A valine sits on a helix of the Rho-binding antiterminator from Ignavibacteriota, offering a greasy foothold near acidic and amide side chains. That helix and the neighboring strands form the site for a nanobody.

The target sequence, possibly one domain of the protein: MQNYSPINCSFYDQLENAIVIKEKVLFEYLNENQSMEKYEGILLDIYSRDKAEFVKLADGCSVRLDFIHKLNDIENIGSCKI

The starting nanobody: QVQLQESGGGLVQAGGSLRLSCAASAAIISNMYFGWYRQAPGKERAAAAAAGRGGGTAAADSVKGRFTISRDNAKNTVYLQMNSLKPEDTAVYYCAALRFSPRRETYWGQGTQVTVSS

The two are predicted to dock like this:
């Protein structure tokens, strides 16, 4: 299992905004088989498990934040150090 | 423990403006996501506007262009500027501070009533 890399703070804000406002988003991510998936819907929550952070999708799936490729037109590039 | 105190609510005519303030009791405000939520009679509490640590903001479609959220981390205070108010904006407004990870934690203020008369 690949070590978790914290994502960019600005991108993190975008995820939180979408969750709080319940915005329908176009969401692209790498699944557990390293294949690109697309999802269109709302994001429910963010949580931590095993030193990694995940976003919960309305379809029941959870996606590790560093596997997210794109939220709408925004690419997940870089990292956030706090 | 984070304590949040709203102020600035009241009665205002349609088309008017109000500025709500939310003072936080602890310096963790710079480390948290903030939102203004509202609850109209008979409805569920819903987010109106929100601001993240990185400066990104969002607003519900019903208030976009009319409500502006801002934060002053030095004063541990968050503001909601409400312009072009409509009777539909009548609600109790709640300030909320949120932490999503490791698990969702939400701290609520007591609420401030905003009433917009026609």
């Amino acid at each position: 299992m690949q070590n978790y890399s914290p994502i960019n703070c600005s991108f993190y804000d975008q995820l939180e905004n979408a969750i709080v406002i319940k915005e329908k988003v176009l969401f692209e991510y790498l699944n557990e088989n390293q294949s690109m998936e697309k999802y269109e819907g709302i994001l429910l929550d963010i949580y931590s498990r095993d030193k990694a952070e995940f976003v919960k999708l309305a379809d029941g799936c959870s996606v590790r934040l560093d596997f997210i490729h794109k939220l709408n037109d925004i690419e997940n590039i870089g990292s956030c150090k706090i | 423990q984070v304590q949040l105190q709203e102020s600035g609510g009241g009665l205002v005519q349609a088309g008017g403006s109000l500025r709500l303030s939310c003072a936080a009791s602890a310096a963790i405000i710079s480390n948290m996501y903030f939102g203004w939520y509202r609850q109209a009679p008979g409805k569920e509490r819903a987010a109106a506007a929100a601001a993240g640590r990185g400066g990104g903001t969002a607003a519900a479609d019903s208030v976009k262009g009319r409500f502006t959220i801002s934060r002053d981390n030095a004063k541990n205070t968050v503001y909601l500027q409400m312009n072009s108010l409509k009777p539909e904006d009548t609600a109790v407004y709640y300030c909320a501070a949120l932490r999503f990870s490791p698990r969702r934690e939400t701290y609520w203020g007591q609420g401030t009533q905003v009433t917009v008369s026609s």

Nanobody residues are numbered sequentially, not by an antibody scheme. The structures are modeled, so every effect on binding is a prediction. Each mutant is compared with the working design, the best so far.

## Positions 50, 56 and 104

What happens with lysine in place of Ala50, threonine in place of Gly56 and histidine in place of Arg104? Predicted binding is sharply reduced, and no reliable pose emerges. In CDR2, Ala50 and Gly56 graze the target's Asn17, where bulk may be awkward. In CDR3, Arg104 forms a salt bridge with the target's Asp45. No single swap can be blamed.

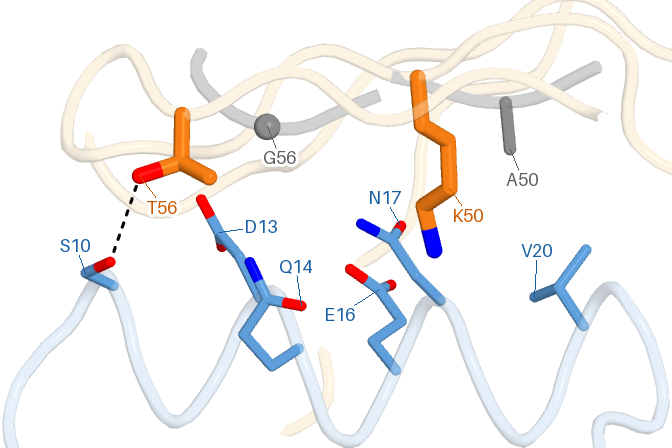
Lys50 and Thr56 near the target's Asp13, Asn17 and Val20, with old side chains gray, new ones orange and target residues blue. Throughout, dashed lines are the polar contacts of just the one model drawn; a bond that most other predictions lack is treated as absent in the text.

## Charges in both loops

What about alanine in place of Arg53, lysine in place of Thr57 and aspartate in place of Arg104? The mutant is far less likely to bind, by the model, which cannot place it confidently. Aspartate would face the target's Asp45, so repulsion may contribute.

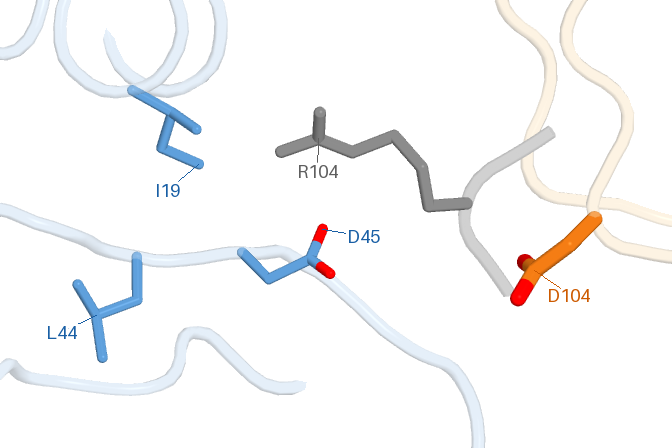
Asp104, overlaid on the earlier pose, with the target's Leu44 and Asp45.

## An amide in CDR2

How does asparagine in place of Gly56 fare? It is predicted to boost binding. Glycine only brushes the helix, whereas asparagine, both a donor and an acceptor, hydrogen-bonds to the target's Ser10, Asp13 and Gln14. Asn56 joins the working design.

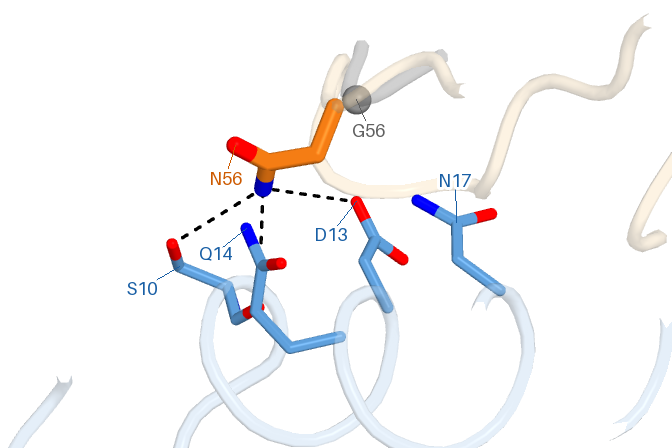
Asn56 with the target's Ser10, Asp13, Gln14 and Asn17.

## Positions 33 and 55

And phenylalanine in place of Tyr33, with arginine in place of Gly55? Predicted binding is reduced. The CDR1 ring still rests against the target's Glu16, Asn17 and Val20, but without a hydroxyl it loses its hydrogen bonds to Asn17. Arg55 also gives up glycine's backbone bond to the target's Asp13.

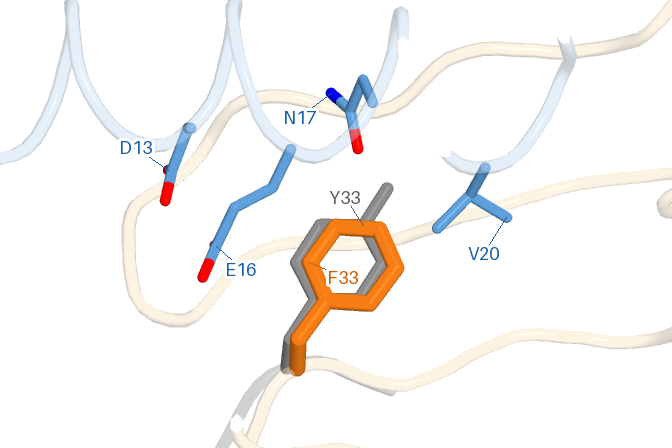
Phe33 with the target's Glu16, Asn17 and Val20.

## Charges facing the helix

What comes of aspartate in place of Tyr33 and lysine in place of Asn56? The pair is predicted to diminish binding greatly, leaving no dependable pose. Asp33 would put negative charge near the target's Glu16, and lysine probably cannot reproduce asparagine's hydrogen bonding.

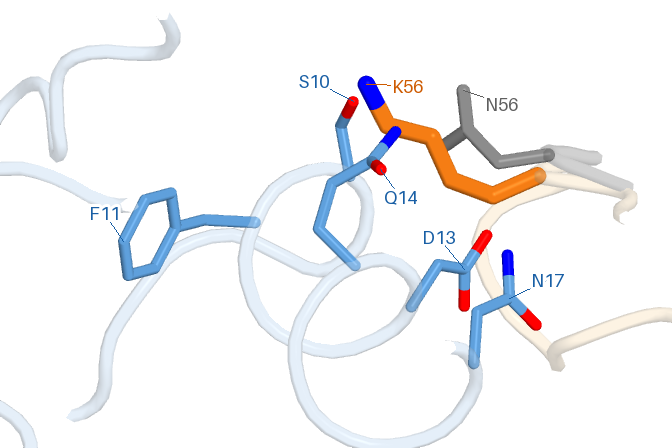
Lys56, overlaid on the earlier pose, with the target's Ser10, Asp13 and Gln14.

## Positions 33 and 101

Suppose phenylalanine in place of Tyr33 comes with lysine in place of Ser101? By the model, this mutant is less likely to bind. Lys101 trades serine's hydrogen bonds to the target's Ser48 and Glu53 for a salt bridge with Glu53 and contact with Tyr12. Phe33 again forfeits the bonds to Asn17, making it a suspect, though it is never tested alone.

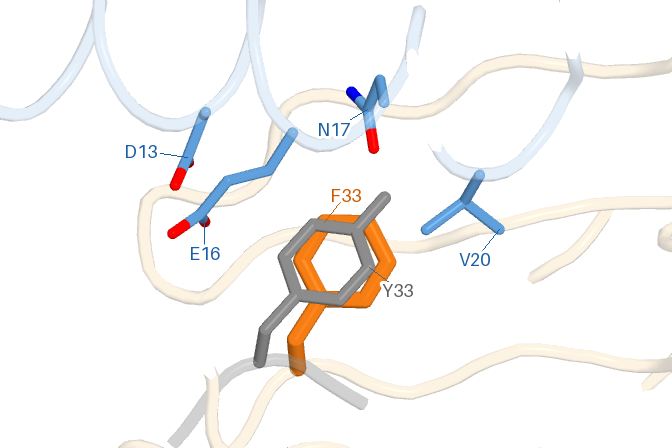
Phe33 beside the target's Asp13, Glu16, Asn17 and Val20.

## Polar residues in CDR3

What follows from serine in place of Phe100 and aspartate in place of both Ser101 and Arg104? Predicted binding is drastically reduced, with no convincing pose. Phe100's packing against the target's Glu16, Ile19 and Ile46 would be lost, and the new acids would approach its Glu53 and Asp45.

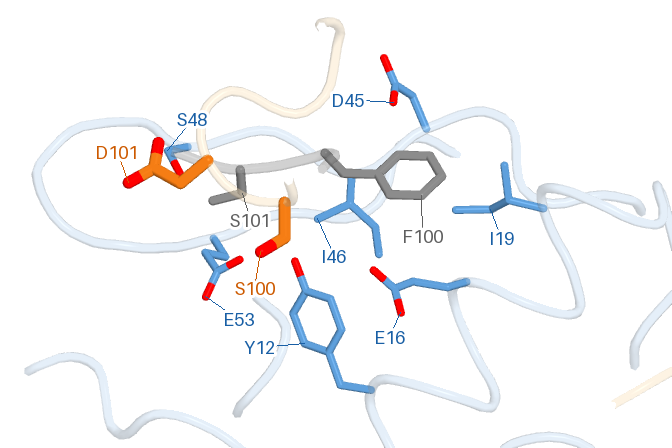
Ser100 and Asp101, overlaid on the earlier pose, with the target's Glu16, Ile19, Ile46 and Glu53.

## Redistributing bulk

How about threonine in place of Tyr33 and leucine in place of Ala58? Predicted binding is improved. Threonine gives up tyrosine's contacts but hydrogen-bonds to the target's Glu16, while leucine extends alanine's packing from Asn17 to Ile21. The nanobody's framework residues Tyr37 and Ala47 now touch Val20 and Ile21, respectively, perhaps because the smaller residue 33 lets the helix settle closer. Both swaps carry forward, sharing the credit.

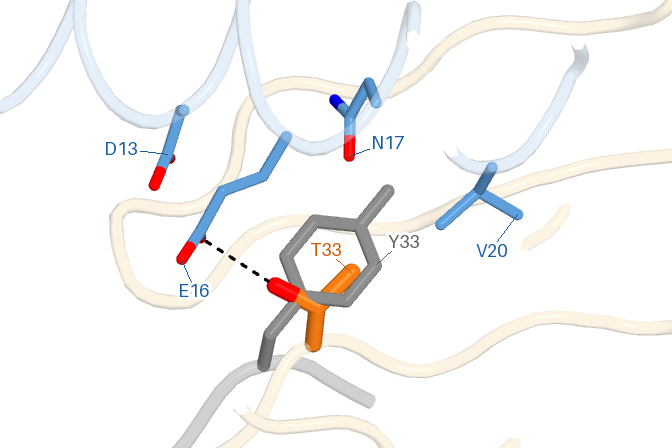
Thr33 with the target's Glu16, Asn17 and Val20.

## Positions 55, 101 and 104

What of tyrosine in place of Gly55, isoleucine in place of Ser101 and histidine in place of Arg104? Predicted binding is essentially unchanged, so none is kept. Tyr55 retains the backbone bond to the target's Asp13, and Ile101 exchanges hydrogen bonds for packing on Ile46, Tyr47 and Ser48. His104 hydrogen-bonds to Asp45, so the salt bridge appears replaceable.

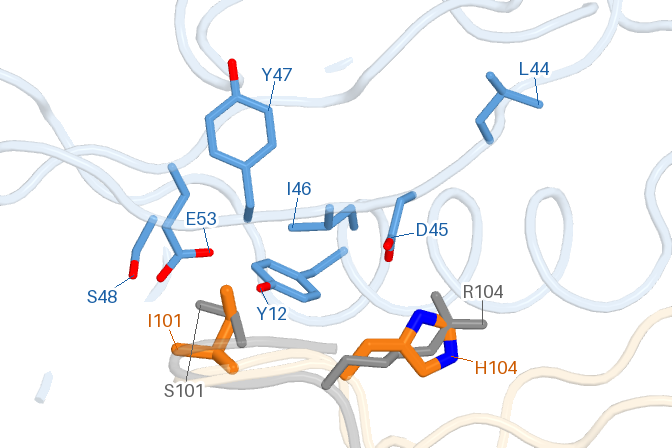
Ile101 and His104 with the target's Asp45, Ile46, Tyr47 and Ser48.

## A charge reversal

What does arginine in place of Glu105 do? The mutant is about as likely to bind, by the model. Neither residue steadily touches the target. Neighboring Arg104 loses its salt bridge with the target's Asp45, at no evident cost.

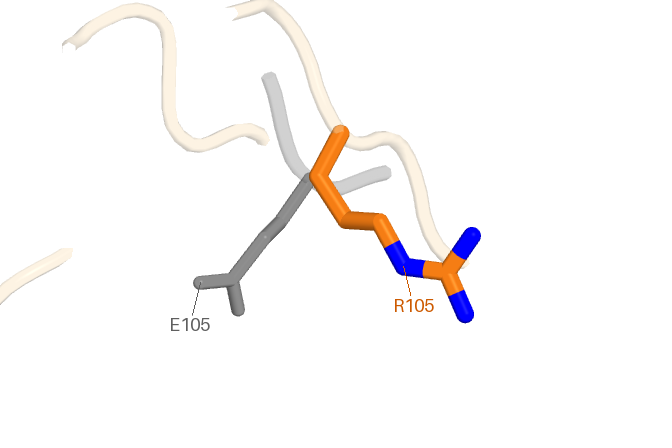
Arg105, with no target residue close enough to draw.

## Positions 55, 100 and 102

What if we have lysine in place of Gly55, tryptophan in place of Phe100 and lysine in place of Pro102? Predicted binding holds steady. Tryptophan covers the target's Glu16, Ile19 and Val20 just as phenylalanine does. Lys55 keeps the backbone bond to Asp13, and Lys102 loses only a faint touch on Ser48.

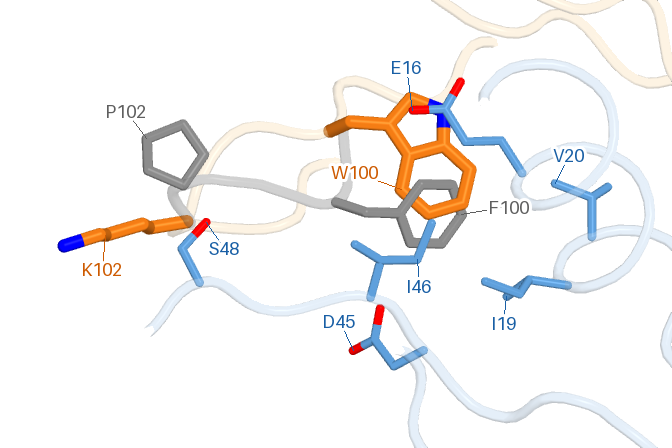
Trp100 and Lys102 with the target's Glu16, Ile19, Val20 and Ser48.

## Positions 56 and 101

How do histidine in place of Asn56 and alanine in place of Ser101 compare? They leave predicted binding about where it was. Histidine keeps a hydrogen bond to the target's Ser10 and leans on Asp13 and Gln14. Alanine drops serine's bonds to Ser48 and Glu53, which suggests they add little.

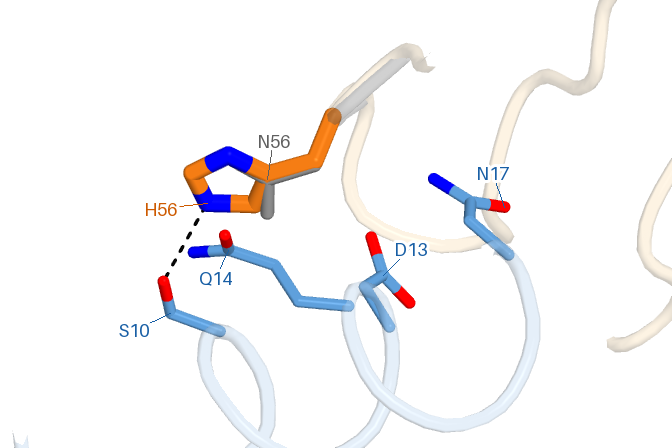
His56 with the target's Ser10, Asp13 and Gln14.

## An acid in CDR2

And aspartate in place of Gly55? Predicted binding is roughly unchanged. Both this position and the nanobody's Asn56 lose hydrogen bonds to the target's Asp13, and the contacts don't explain why that costs so little.

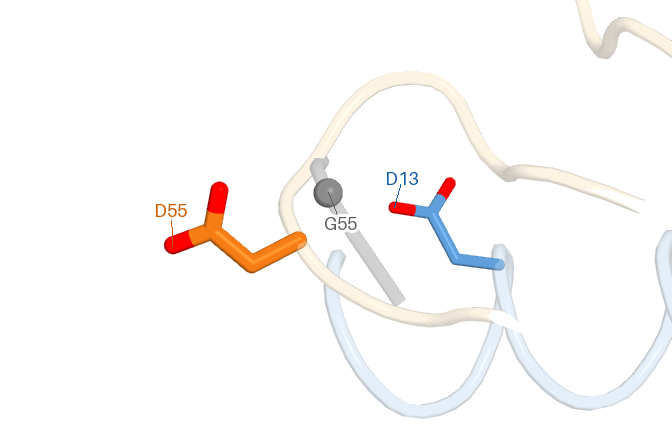
Asp55 and the target's Asp13.

## Glycine and threonine

What happens with glycine in place of Asn56 and threonine in place of Ser101? The mutant is no more or less likely to bind, by the model. Gly56 keeps only backbone bonds to the target's Asp13 and Asn17. New packing may compensate, as Thr101 meets the target's Ile46 and Tyr47 and Leu58 reaches its Ala18. Asparagine's earlier benefit may also depend on context.

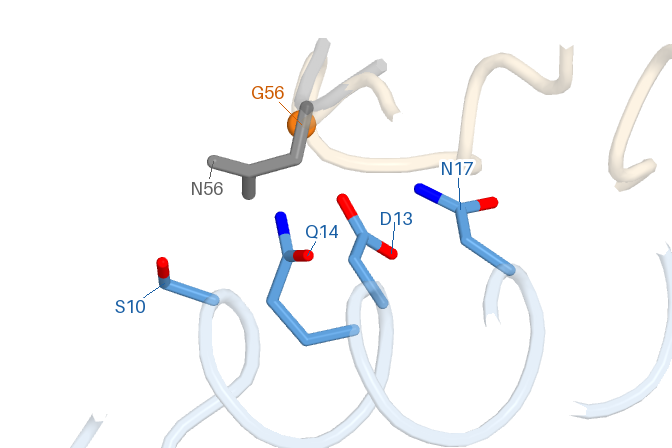
Gly56 with the target's Ser10, Asp13, Gln14 and Asn17.

## Positions 53, 98 and 101

What about lysine in place of Arg53, histidine in place of Leu98 and leucine in place of Ser101? Together they are predicted to boost binding, and all carry forward. Lys53 preserves the salt bridge with the target's Glu16 and adds packing on Tyr12, while His98 touches Val20 as leucine did. Leu101 replaces serine's hydrogen bonds with packing across Ile46, Tyr47, Ser48 and Glu53. Isoleucine made similar contacts in a mutant with no predicted gain, so packing here may not be the whole explanation.

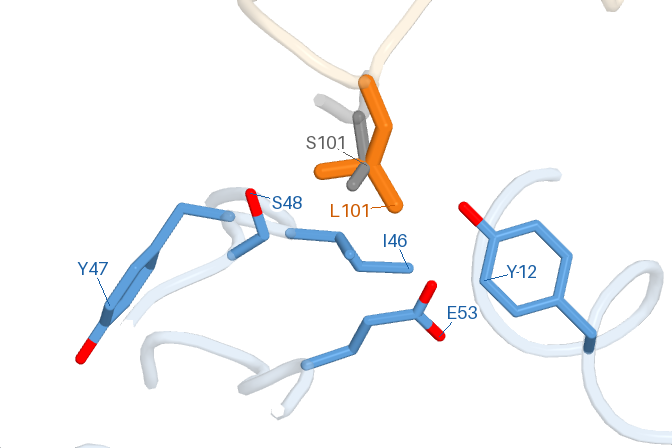
Leu101 with the target's Ile46, Tyr47, Ser48 and Glu53.

## Exchanging leucines

How do tyrosine in place of Leu58 and glutamine in place of Leu101 fare? The mutant is much less likely to bind, by the model. Gln101 trades broad packing for a hydrogen bond to the target's Ser48. Tyr58 gains contact with Ala18 and Asn72, but its bulk may shift CDR2, since Lys53 lets go of the target's Tyr12 and Asn56 of its Gln14.

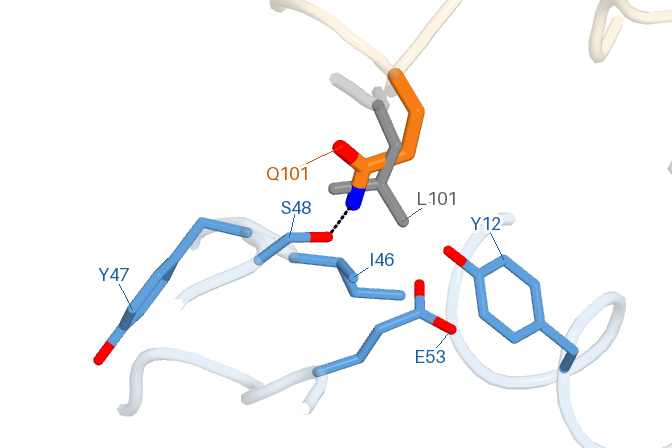
Gln101 with the target's Ile46, Tyr47, Ser48 and Glu53.

## Positions 50, 100 and 102

What comes of glycine in place of Ala50, tyrosine in place of Phe100 and alanine in place of Pro102? Predicted binding is severely reduced, and the pose becomes uncertain. Glycine removes the methyl lying against the target's Asn17, Val20 and Ile21, and tyrosine brings a hydroxyl toward greasy Ile19 and Val20. Losing proline may loosen CDR3, although an earlier mutant tolerates lysine there.

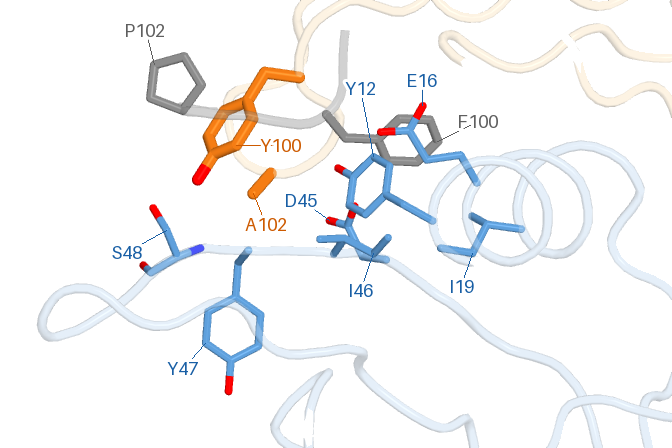
Tyr100 and Ala102, overlaid on the earlier pose, with the target's Glu16, Ile19 and Ser48.

## What the target wants

The best design carries Thr33, Lys53, Asn56, Leu58, His98 and Leu101. It is far more likely to bind than the start, by the model, and its predicted interface is confident.

Its sequence: QVQLQESGGGLVQAGGSLRLSCAASAAIISNMTFGWYRQAPGKERAAAAAAGKGGNTLAADSVKGRFTISRDNAKNTVYLQMNSLKPEDTAVYYCAAHRFLPRRETYWGQGTQVTVSS

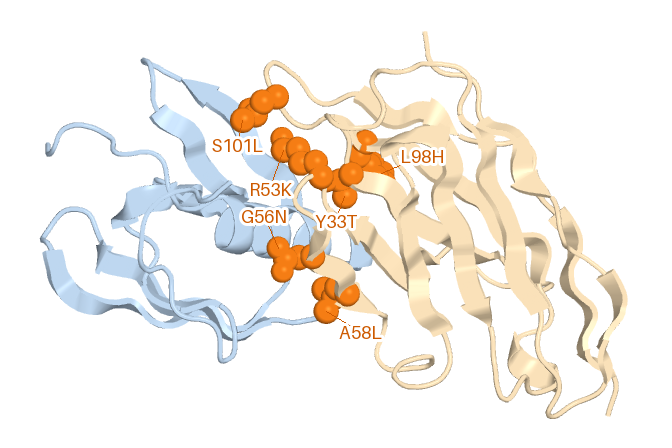
The final complex, with the target pale blue, the nanobody pale orange and side chains that differ from the start as orange spheres.

The predictions favor covering the target's Ile19, Val20 and Ile21 with mostly nonpolar side chains: phenylalanine or tryptophan at nanobody position 100, leucine at 58 and alanine at 50, supported by Tyr37, Ala47 and His98. Leucine at 101 suits the strand around the target's Ile46 and Tyr47.

On the polar part of the helix, they favor threonine at 33 and a positive residue at 53, both facing the target's Glu16. CDR2's backbone bonds to Asp13 and Asn17, and asparagine at 56 adds a useful though replaceable grip. Arginine or histidine at 104 can meet Asp45, while 55 and 105 look permissive.

The predictions argue against acids at 33, 101 and 104, phenylalanine at 33, lysine at 50 or 56, and serine or tyrosine at 100. Tyrosine at 58 with glutamine at 101 is also disfavored. Each warning comes from combined swaps, so the individual culprits remain uncertain.